Nanobody mutants against the C-type lysozyme inhibitor domain-containing protein of Sphingomonas piscis

Target: MKSSPWAIGLVALTMCLAGCDLYFSNLQIVNKADSRVVGLTISDGRKTWKLRDLDRGERVTFSGHLSGEGGPNISWTWRGRRFSEDGCYYTSGSPAKGTITIAGEKLRYRCQ

Starting nanobody, numbered sequentially along the chain: EVQLVESGGGLVQAGGSLRLSCVASGITLGDDFLAWYRQPPGNERDWVATIDEDDTMYADSVKGRFTVSRDNAKNTLYLQMNSLEPEDTATYYCWDFDNDIWGQGTLVTVSS

The two are predicted to dock like this:
């Protein structure tokens, strides 16, 4: 009539078995301005990633862990002028994913 | 033959309005990434406005005064220009990024 305190054999291992890269942000940046973009960077306020320059129509993919919460700062140079905008919103549990299009002095975001 | 043809340019007094048209033939504009650029006399070509699907973007110098739109039934891109200023004097070009085709341009002159 006593319940057994030893019937505890179903310890579910709830440890994260997914790779850490499942929490990485993944942003494709494409240059749809009429000329070359240089000095392309992404920053989360703690770290800055320098990406390759993009001729018209070229794309680059950023894959990395963005710390904190917010929109990553995207900076670029087009026609000798420097521009900057914040990108897709992310959180520690919801990384930034999507496409960022450079249209000259402005960005267009398609966030997922 | 595949081409874009701008029209609607001309001489207008400051504070006036013009509507530019860009008619495509030999291709369908559809949901293409379309832009207006302008080249002031003696200066580099500069970005004015972009339409990508339903999204629009504007250079800061024209925001609130210019409206870009498309009419797929007429295969035409429009630029409505209101409250024109002498600094808007330029040759205006339409560009289909997806097909990499530019129009020949239409001259807009704004007199003070």

All structures and effects here are computed rather than measured, with each effect drawn from a comparison of predicted interfaces.

1. With the starting nanobody as the reference, what does p.Ala59Asn in CDR2 do? Prediction: The mutant is less likely to bind, by the model, and is set aside. Binder Ala59 only grazes target Glu105, whereas asparagine hydrogen-bonds to it. However, binder Asp60 loses its backbone hydrogen bond to Glu105, and binder Asp46 replaces Asp60 as the like charge near that glutamate. This exchange does not clearly explain the decline.

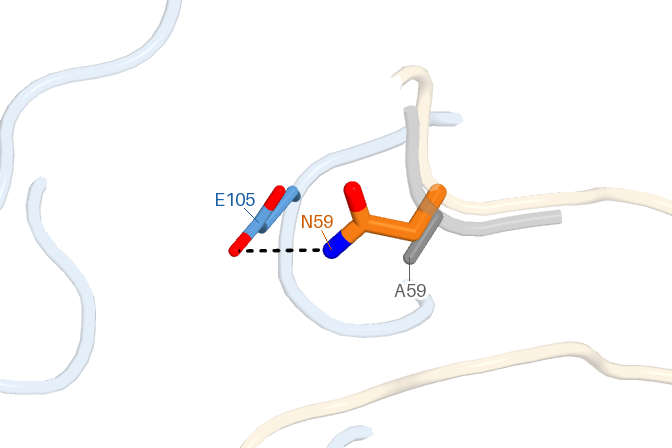
Mutation p.Ala59Asn beside target Glu105, with the old side chain in gray, the new one in orange and the target in blue. Throughout, dashed lines are the polar contacts of just the one model drawn; a bond that most other predictions lack is treated as absent in the text.

2. How does p.Phe97Leu in CDR3 compare with the reference? Prediction: Predicted affinity is far lower, so Phe97 stays. Its ring rests against target Lys32 and Gly57, while leucine reaches only Lys32. The salt bridge from binder Glu44 to target Arg79 also goes, as does the backbone hydrogen bond from binder Asp60 to target Glu105. Glycine leaves the backbone exposed, and a flat ring probably covers it better than a branched side chain can.

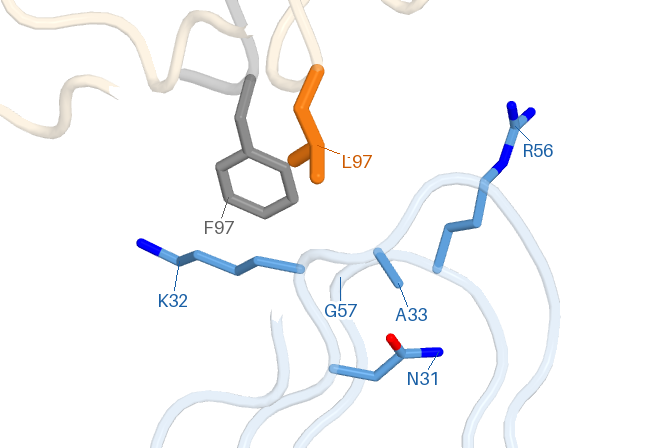
Mutation p.Phe97Leu with target Asn31, Lys32, Ala33, Arg56 and Gly57.

3. What follows from p.Phe33Arg in CDR1? Prediction: The model makes binding much less likely, and the reference stands. Binder Phe33 lies against target Lys32 and Thr101. The mutant cannot be placed reliably, so its contacts are unknown, but a positive charge in place of a nonpolar ring is plausibly a poor neighbour for that lysine.

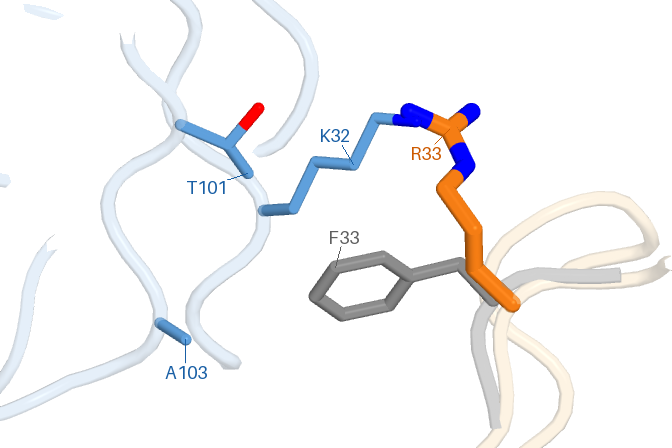
Mutant p.Phe33Arg laid onto the reference pose, with target Lys32, Thr101 and Ala103.

4. What is the effect of p.Trp95Asp in CDR3? Prediction: This mutant is predicted to bind more weakly and is dropped. Binder Trp95 spreads across target Lys32, Ala33, Asp34 and Arg56. Aspartate trades that coverage for a salt bridge to Arg56, while binder Asp100 loses its own bridge to the same arginine. The binder seems to give up a broad surface merely to relocate a charge pair, and extra packing by its Phe33 and Phe97 does not make up the difference.

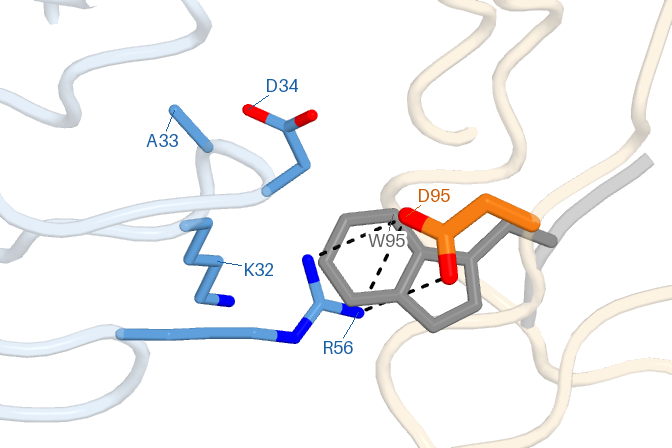
Mutation p.Trp95Asp with target Lys32, Ala33, Asp34 and Arg56.

5. How does p.Asp52Ala in CDR2 fare? Prediction: Predicted affinity is essentially unchanged, and Asp52 is retained. Alanine still touches target Arg108 but cannot form the aspartate's salt bridge. Meanwhile binder Asp32 gains bridges to target Lys32 and Arg108, which may compensate, and a contact with target Ala103 passes from binder Met57 to Phe33.

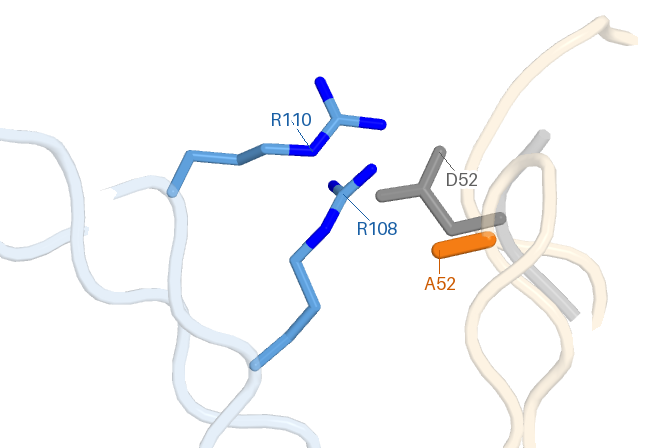
Mutation p.Asp52Ala beside target Arg108 and Arg110.

6. What does p.Asp55Ile in CDR2 do? Prediction: The mutant is predicted to bind more tightly and becomes the reference. Isoleucine keeps the aspartate's contact with target Arg108 without its salt bridge, and binder Glu53 picks up a bridge to that arginine. Binder Asp52 stops packing against Arg108, while binder Phe33 reaches target Ala103. Arginine has a hydrocarbon stem as well as a charged tip, so a nonpolar neighbour may suit it when other acids satisfy the charge.

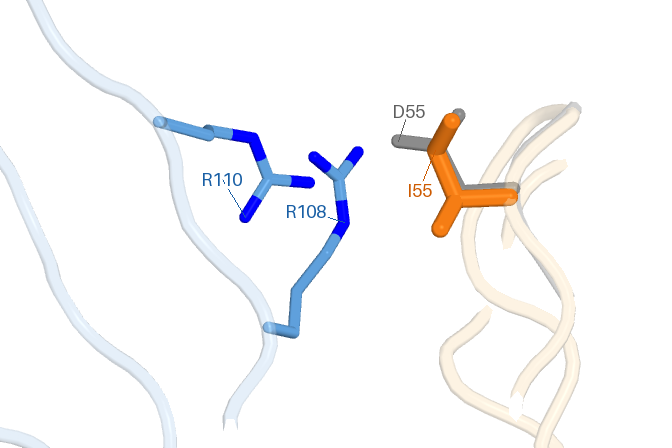
Mutation p.Asp55Ile beside target Arg108 and Arg110.

7. With Ile55 in the reference, what does p.Phe97Leu do? Prediction: Binding is far less likely, by the model, and the mutation is rejected. Binder Phe97 covers target Lys32 and Gly57 in the reference, whereas the mutant has no dependable docked arrangement. Leucine has now fared badly in both backgrounds, suggesting that hydrophobicity alone is insufficient here.

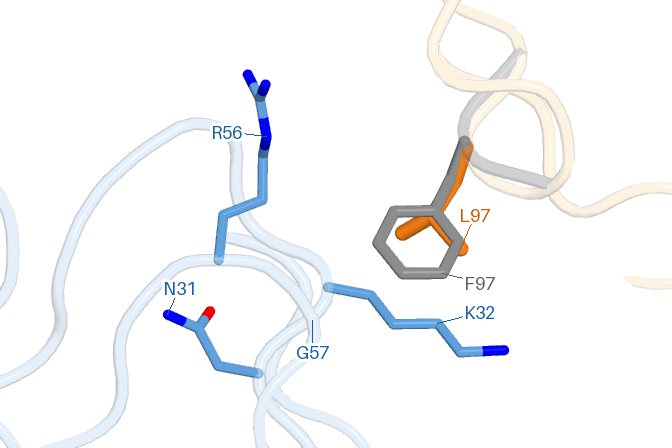
Mutant p.Phe97Leu laid onto the reference pose, with target Asn31, Lys32, Arg56 and Gly57.

8. What comes of p.Glu53Asp in CDR2? Prediction: Predicted affinity falls sharply, so Glu53 remains. The glutamate forms salt bridges with target Arg108 and Arg110. Aspartate has the same charge but is one methylene shorter, so reach may be what matters. The model cannot position this mutant with confidence, leaving that explanation unconfirmed.

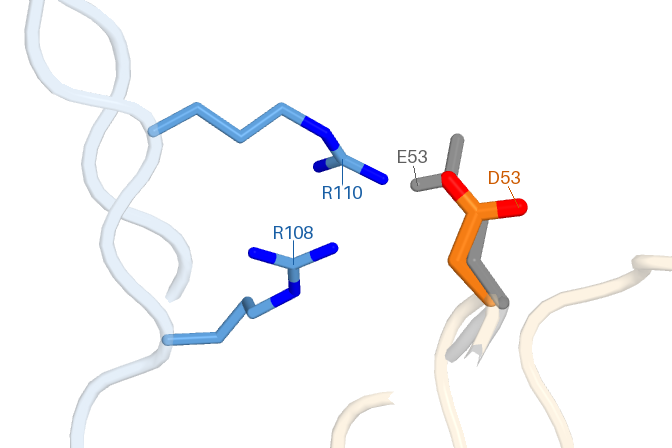
Mutant p.Glu53Asp superimposed on the reference pose, with target Arg108 and Arg110.

9. How does p.Asp100Trp in CDR3 compare with the reference? Prediction: Much weaker binding is predicted, and the mutant is discarded. Binder Asp100 forms a salt bridge with target Arg56. Tryptophan instead leans on Arg56 and neighbouring Gly57, and binder Trp95 loses its contact with the arginine. The added bulk appears a poor exchange for the charge pair and the existing packing.

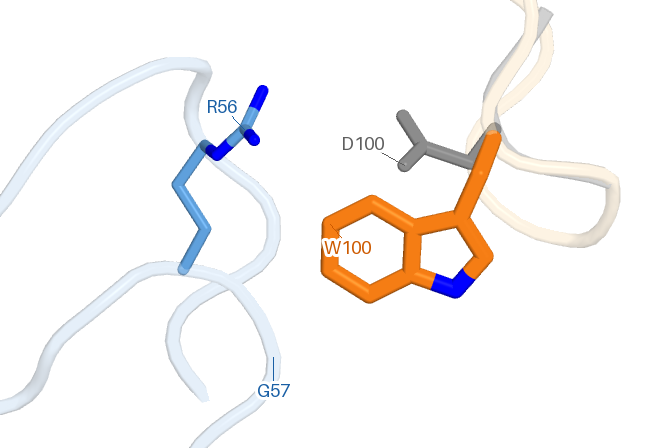
Mutation p.Asp100Trp beside target Arg56 and Gly57.

10. What is the effect of p.Phe97Tyr in CDR3? Prediction: The mutant is about as likely to bind as the reference, by the model, and is not adopted. Tyrosine meets target Lys32 and Gly57 just as phenylalanine does. Set beside the leucine results, this suggests that the aromatic ring is the useful feature and the hydroxyl is simply tolerated.

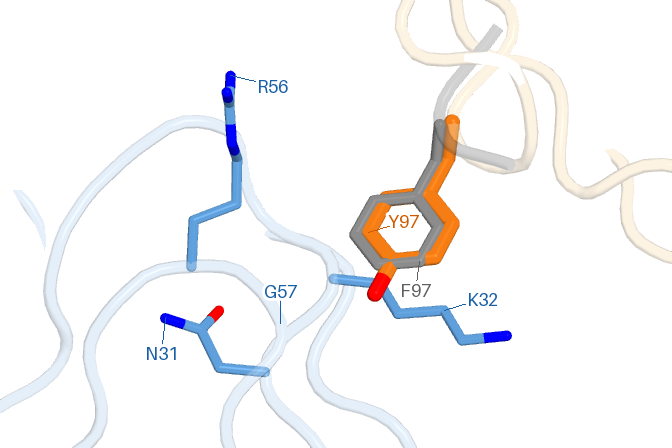
Mutation p.Phe97Tyr with target Asn31, Lys32, Arg56 and Gly57.

11. What follows from p.Phe33Gln in CDR1? Prediction: The model rates binding far less likely, and Phe33 is kept. The ring sits against target Lys32, Thr101 and Ala103, while the glutamine mutant yields no trustworthy complex. Since glutamine is neutral, charge repulsion cannot explain both this result and that of arginine. Loss of the ring is the likelier common cause.

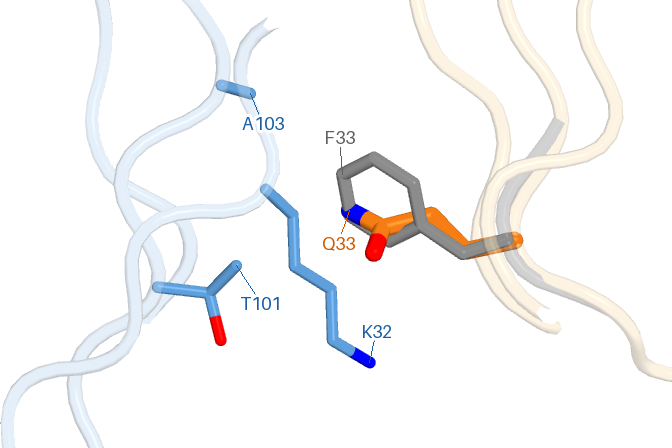
Mutant p.Phe33Gln laid onto the reference pose, with target Lys32, Thr101 and Ala103.

12. How does p.Met57Leu in CDR2 fare? Prediction: Predicted affinity is higher, and the reference now carries p.Asp55Ile/p.Met57Leu. Methionine touches target Ala103 and Arg108, whereas leucine touches only Arg108, so the contacts alone do not explain the gain. One possibility is that the less flexible leucine gives up less freedom on settling against the arginine.

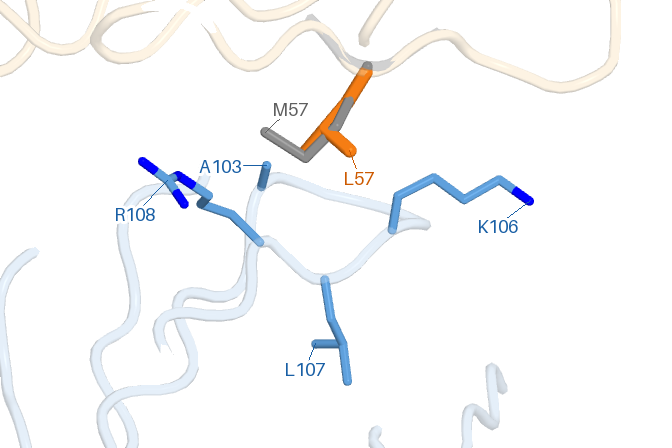
Mutation p.Met57Leu with target Ala103, Lys106, Leu107 and Arg108.

13. With Ile55 and Leu57 in the reference, what does p.Phe97Tyr do? Prediction: Predicted affinity stays about level, and the reference keeps Phe97. Either ring lies against target Lys32 and Gly57. The agreement between backgrounds supports treating these aromatic residues as roughly interchangeable here.

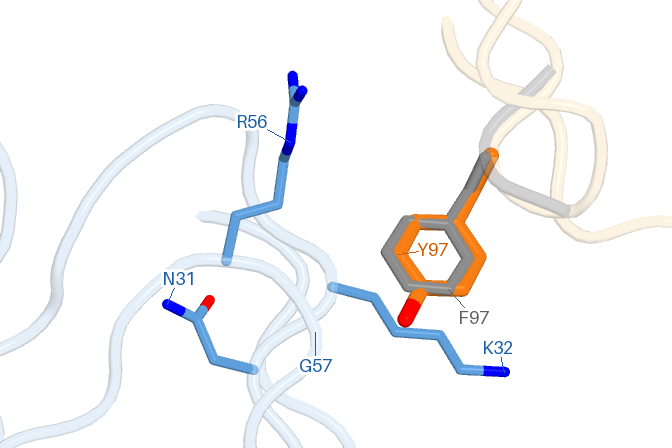
Mutation p.Phe97Tyr among target Asn31, Lys32, Arg56 and Gly57.

14. What comes of p.Leu57Tyr in CDR2? Prediction: The mutant is predicted to bind far more weakly, so Leu57 stays. Tyrosine preserves the contact with target Arg108, but salt bridges vanish elsewhere, between binder Asp46 and target Arg81 and between binder Asp52 and target Arg110. A rigid ring, bulkier than leucine or methionine, may shift the binder enough to separate these pairs.

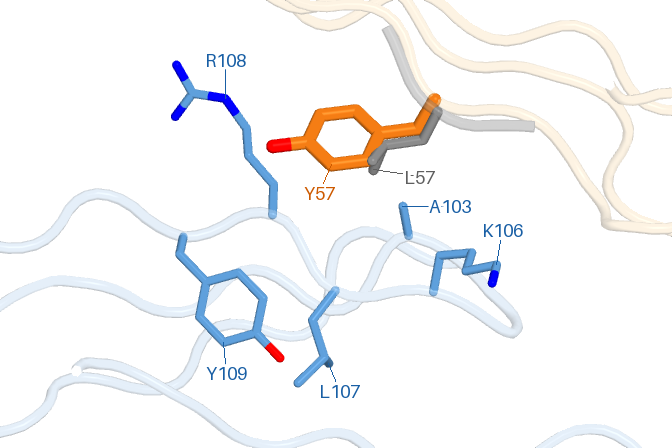
Mutation p.Leu57Tyr with target Ala103, Lys106, Leu107, Arg108 and Tyr109.

15. What does p.Ala59Lys in CDR2 do? Prediction: The modelled likelihood of binding hardly moves, and Ala59 remains. Where alanine only brushes target Glu105, lysine forms a salt bridge. Binder Asp60 also no longer sits close to that glutamate, and binder Leu57 gains contact with target Lys106. However, the new positive charge lies near target Arg81, and repulsion there may cancel the benefits.

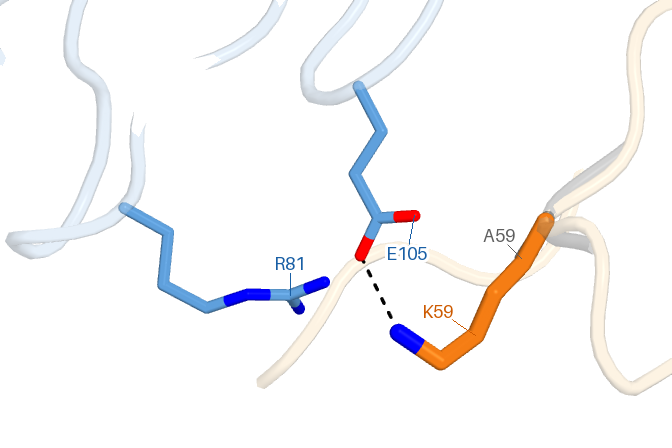
Mutation p.Ala59Lys beside target Arg81 and Glu105.

16. How does p.Phe33Thr in CDR1 compare with the reference? Prediction: Predicted affinity is much lower, and the mutation is left out. Threonine touches target Lys32 and hydrogen-bonds to it, but lacks the ring's contacts with target Thr101 and Ala103. Salt bridges from binder Glu44 to target Arg79 and from binder Asp52 to target Arg110 are lost too. As with arginine and glutamine, a polar side chain seems unable to replace the broad nonpolar face.

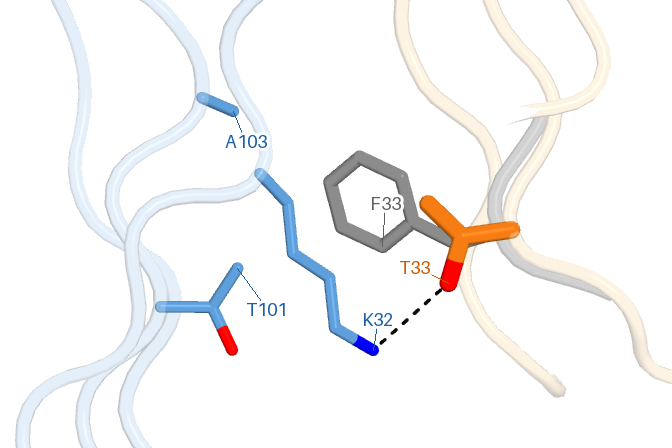
Mutation p.Phe33Thr with target Lys32, Thr101 and Ala103.

17. What is the effect of p.Asp100Pro in CDR3? Prediction: By the model, this mutant is much less likely to bind, and the reference is unchanged. Its placement on the target is too uncertain to read contacts from. Proline cannot reproduce the aspartate's salt bridge to target Arg56 and may also distort the loop. Together with the tryptophan result, this points to a need for the negative charge.

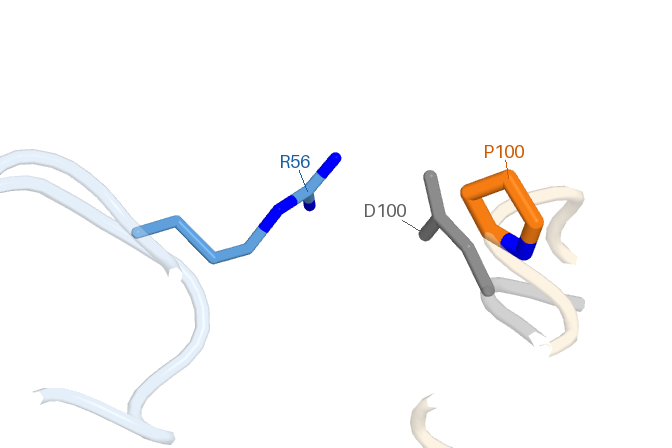
Mutant p.Asp100Pro superimposed on the reference pose, with target Arg56.

The best design overall carries p.Asp55Ile/p.Met57Leu. It is predicted to bind more tightly than the starting nanobody, and its interface is modelled with confidence.

Final nanobody: EVQLVESGGGLVQAGGSLRLSCVASGITLGDDFLAWYRQPPGNERDWVATIDEDITLYADSVKGRFTVSRDNAKNTLYLQMNSLEPEDTATYYCWDFDNDIWGQGTLVTVSS

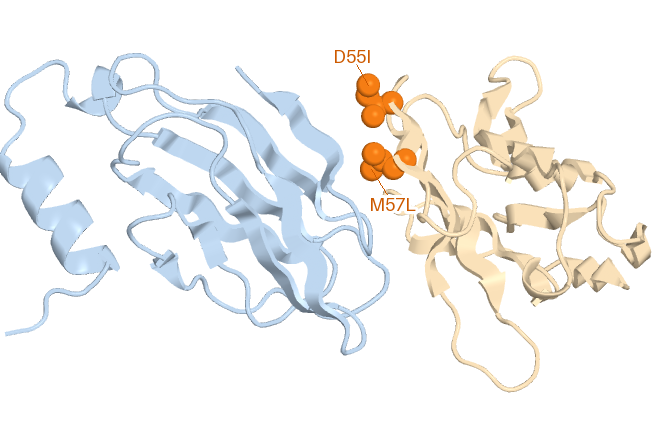
The whole final complex, with the target in pale blue, the binder in pale orange and the side chains of p.Asp55Ile/p.Met57Leu as orange spheres.

For this target, the predictions favor aromatic side chains around its Lys32: phenylalanine at binder position 33, tryptophan at 95, and phenylalanine or tyrosine at 97. They also favor acids that reach its arginines, with binder Asp100 facing target Arg56 and binder Glu53 facing target Arg108 and Arg110. Not every nearby position needs an acid, since binder Asp52 can become alanine with little change, and branched nonpolar residues, isoleucine at 55 and leucine at 57, do best of those tried against target Arg108.

The binder's framework contributes as well, although no mutant tests it. Its Tyr37, Arg45 and Trp102 gather around target Asp34, its Glu44 and Asp46 pair with target Arg79 and Arg81 respectively, and its Trp47 covers target Trp78, Ala103, Glu105 and Lys106.

In the binder, the predictions argue against polar replacements at 33, aspartate at 95, leucine at 97, a shorter acid at 53, a bulky ring at 57 and loss of the acid at 100. They give no reason to replace the small alanine at 59, where adding a hydrogen bond or salt bridge to target Glu105 brings no predicted gain.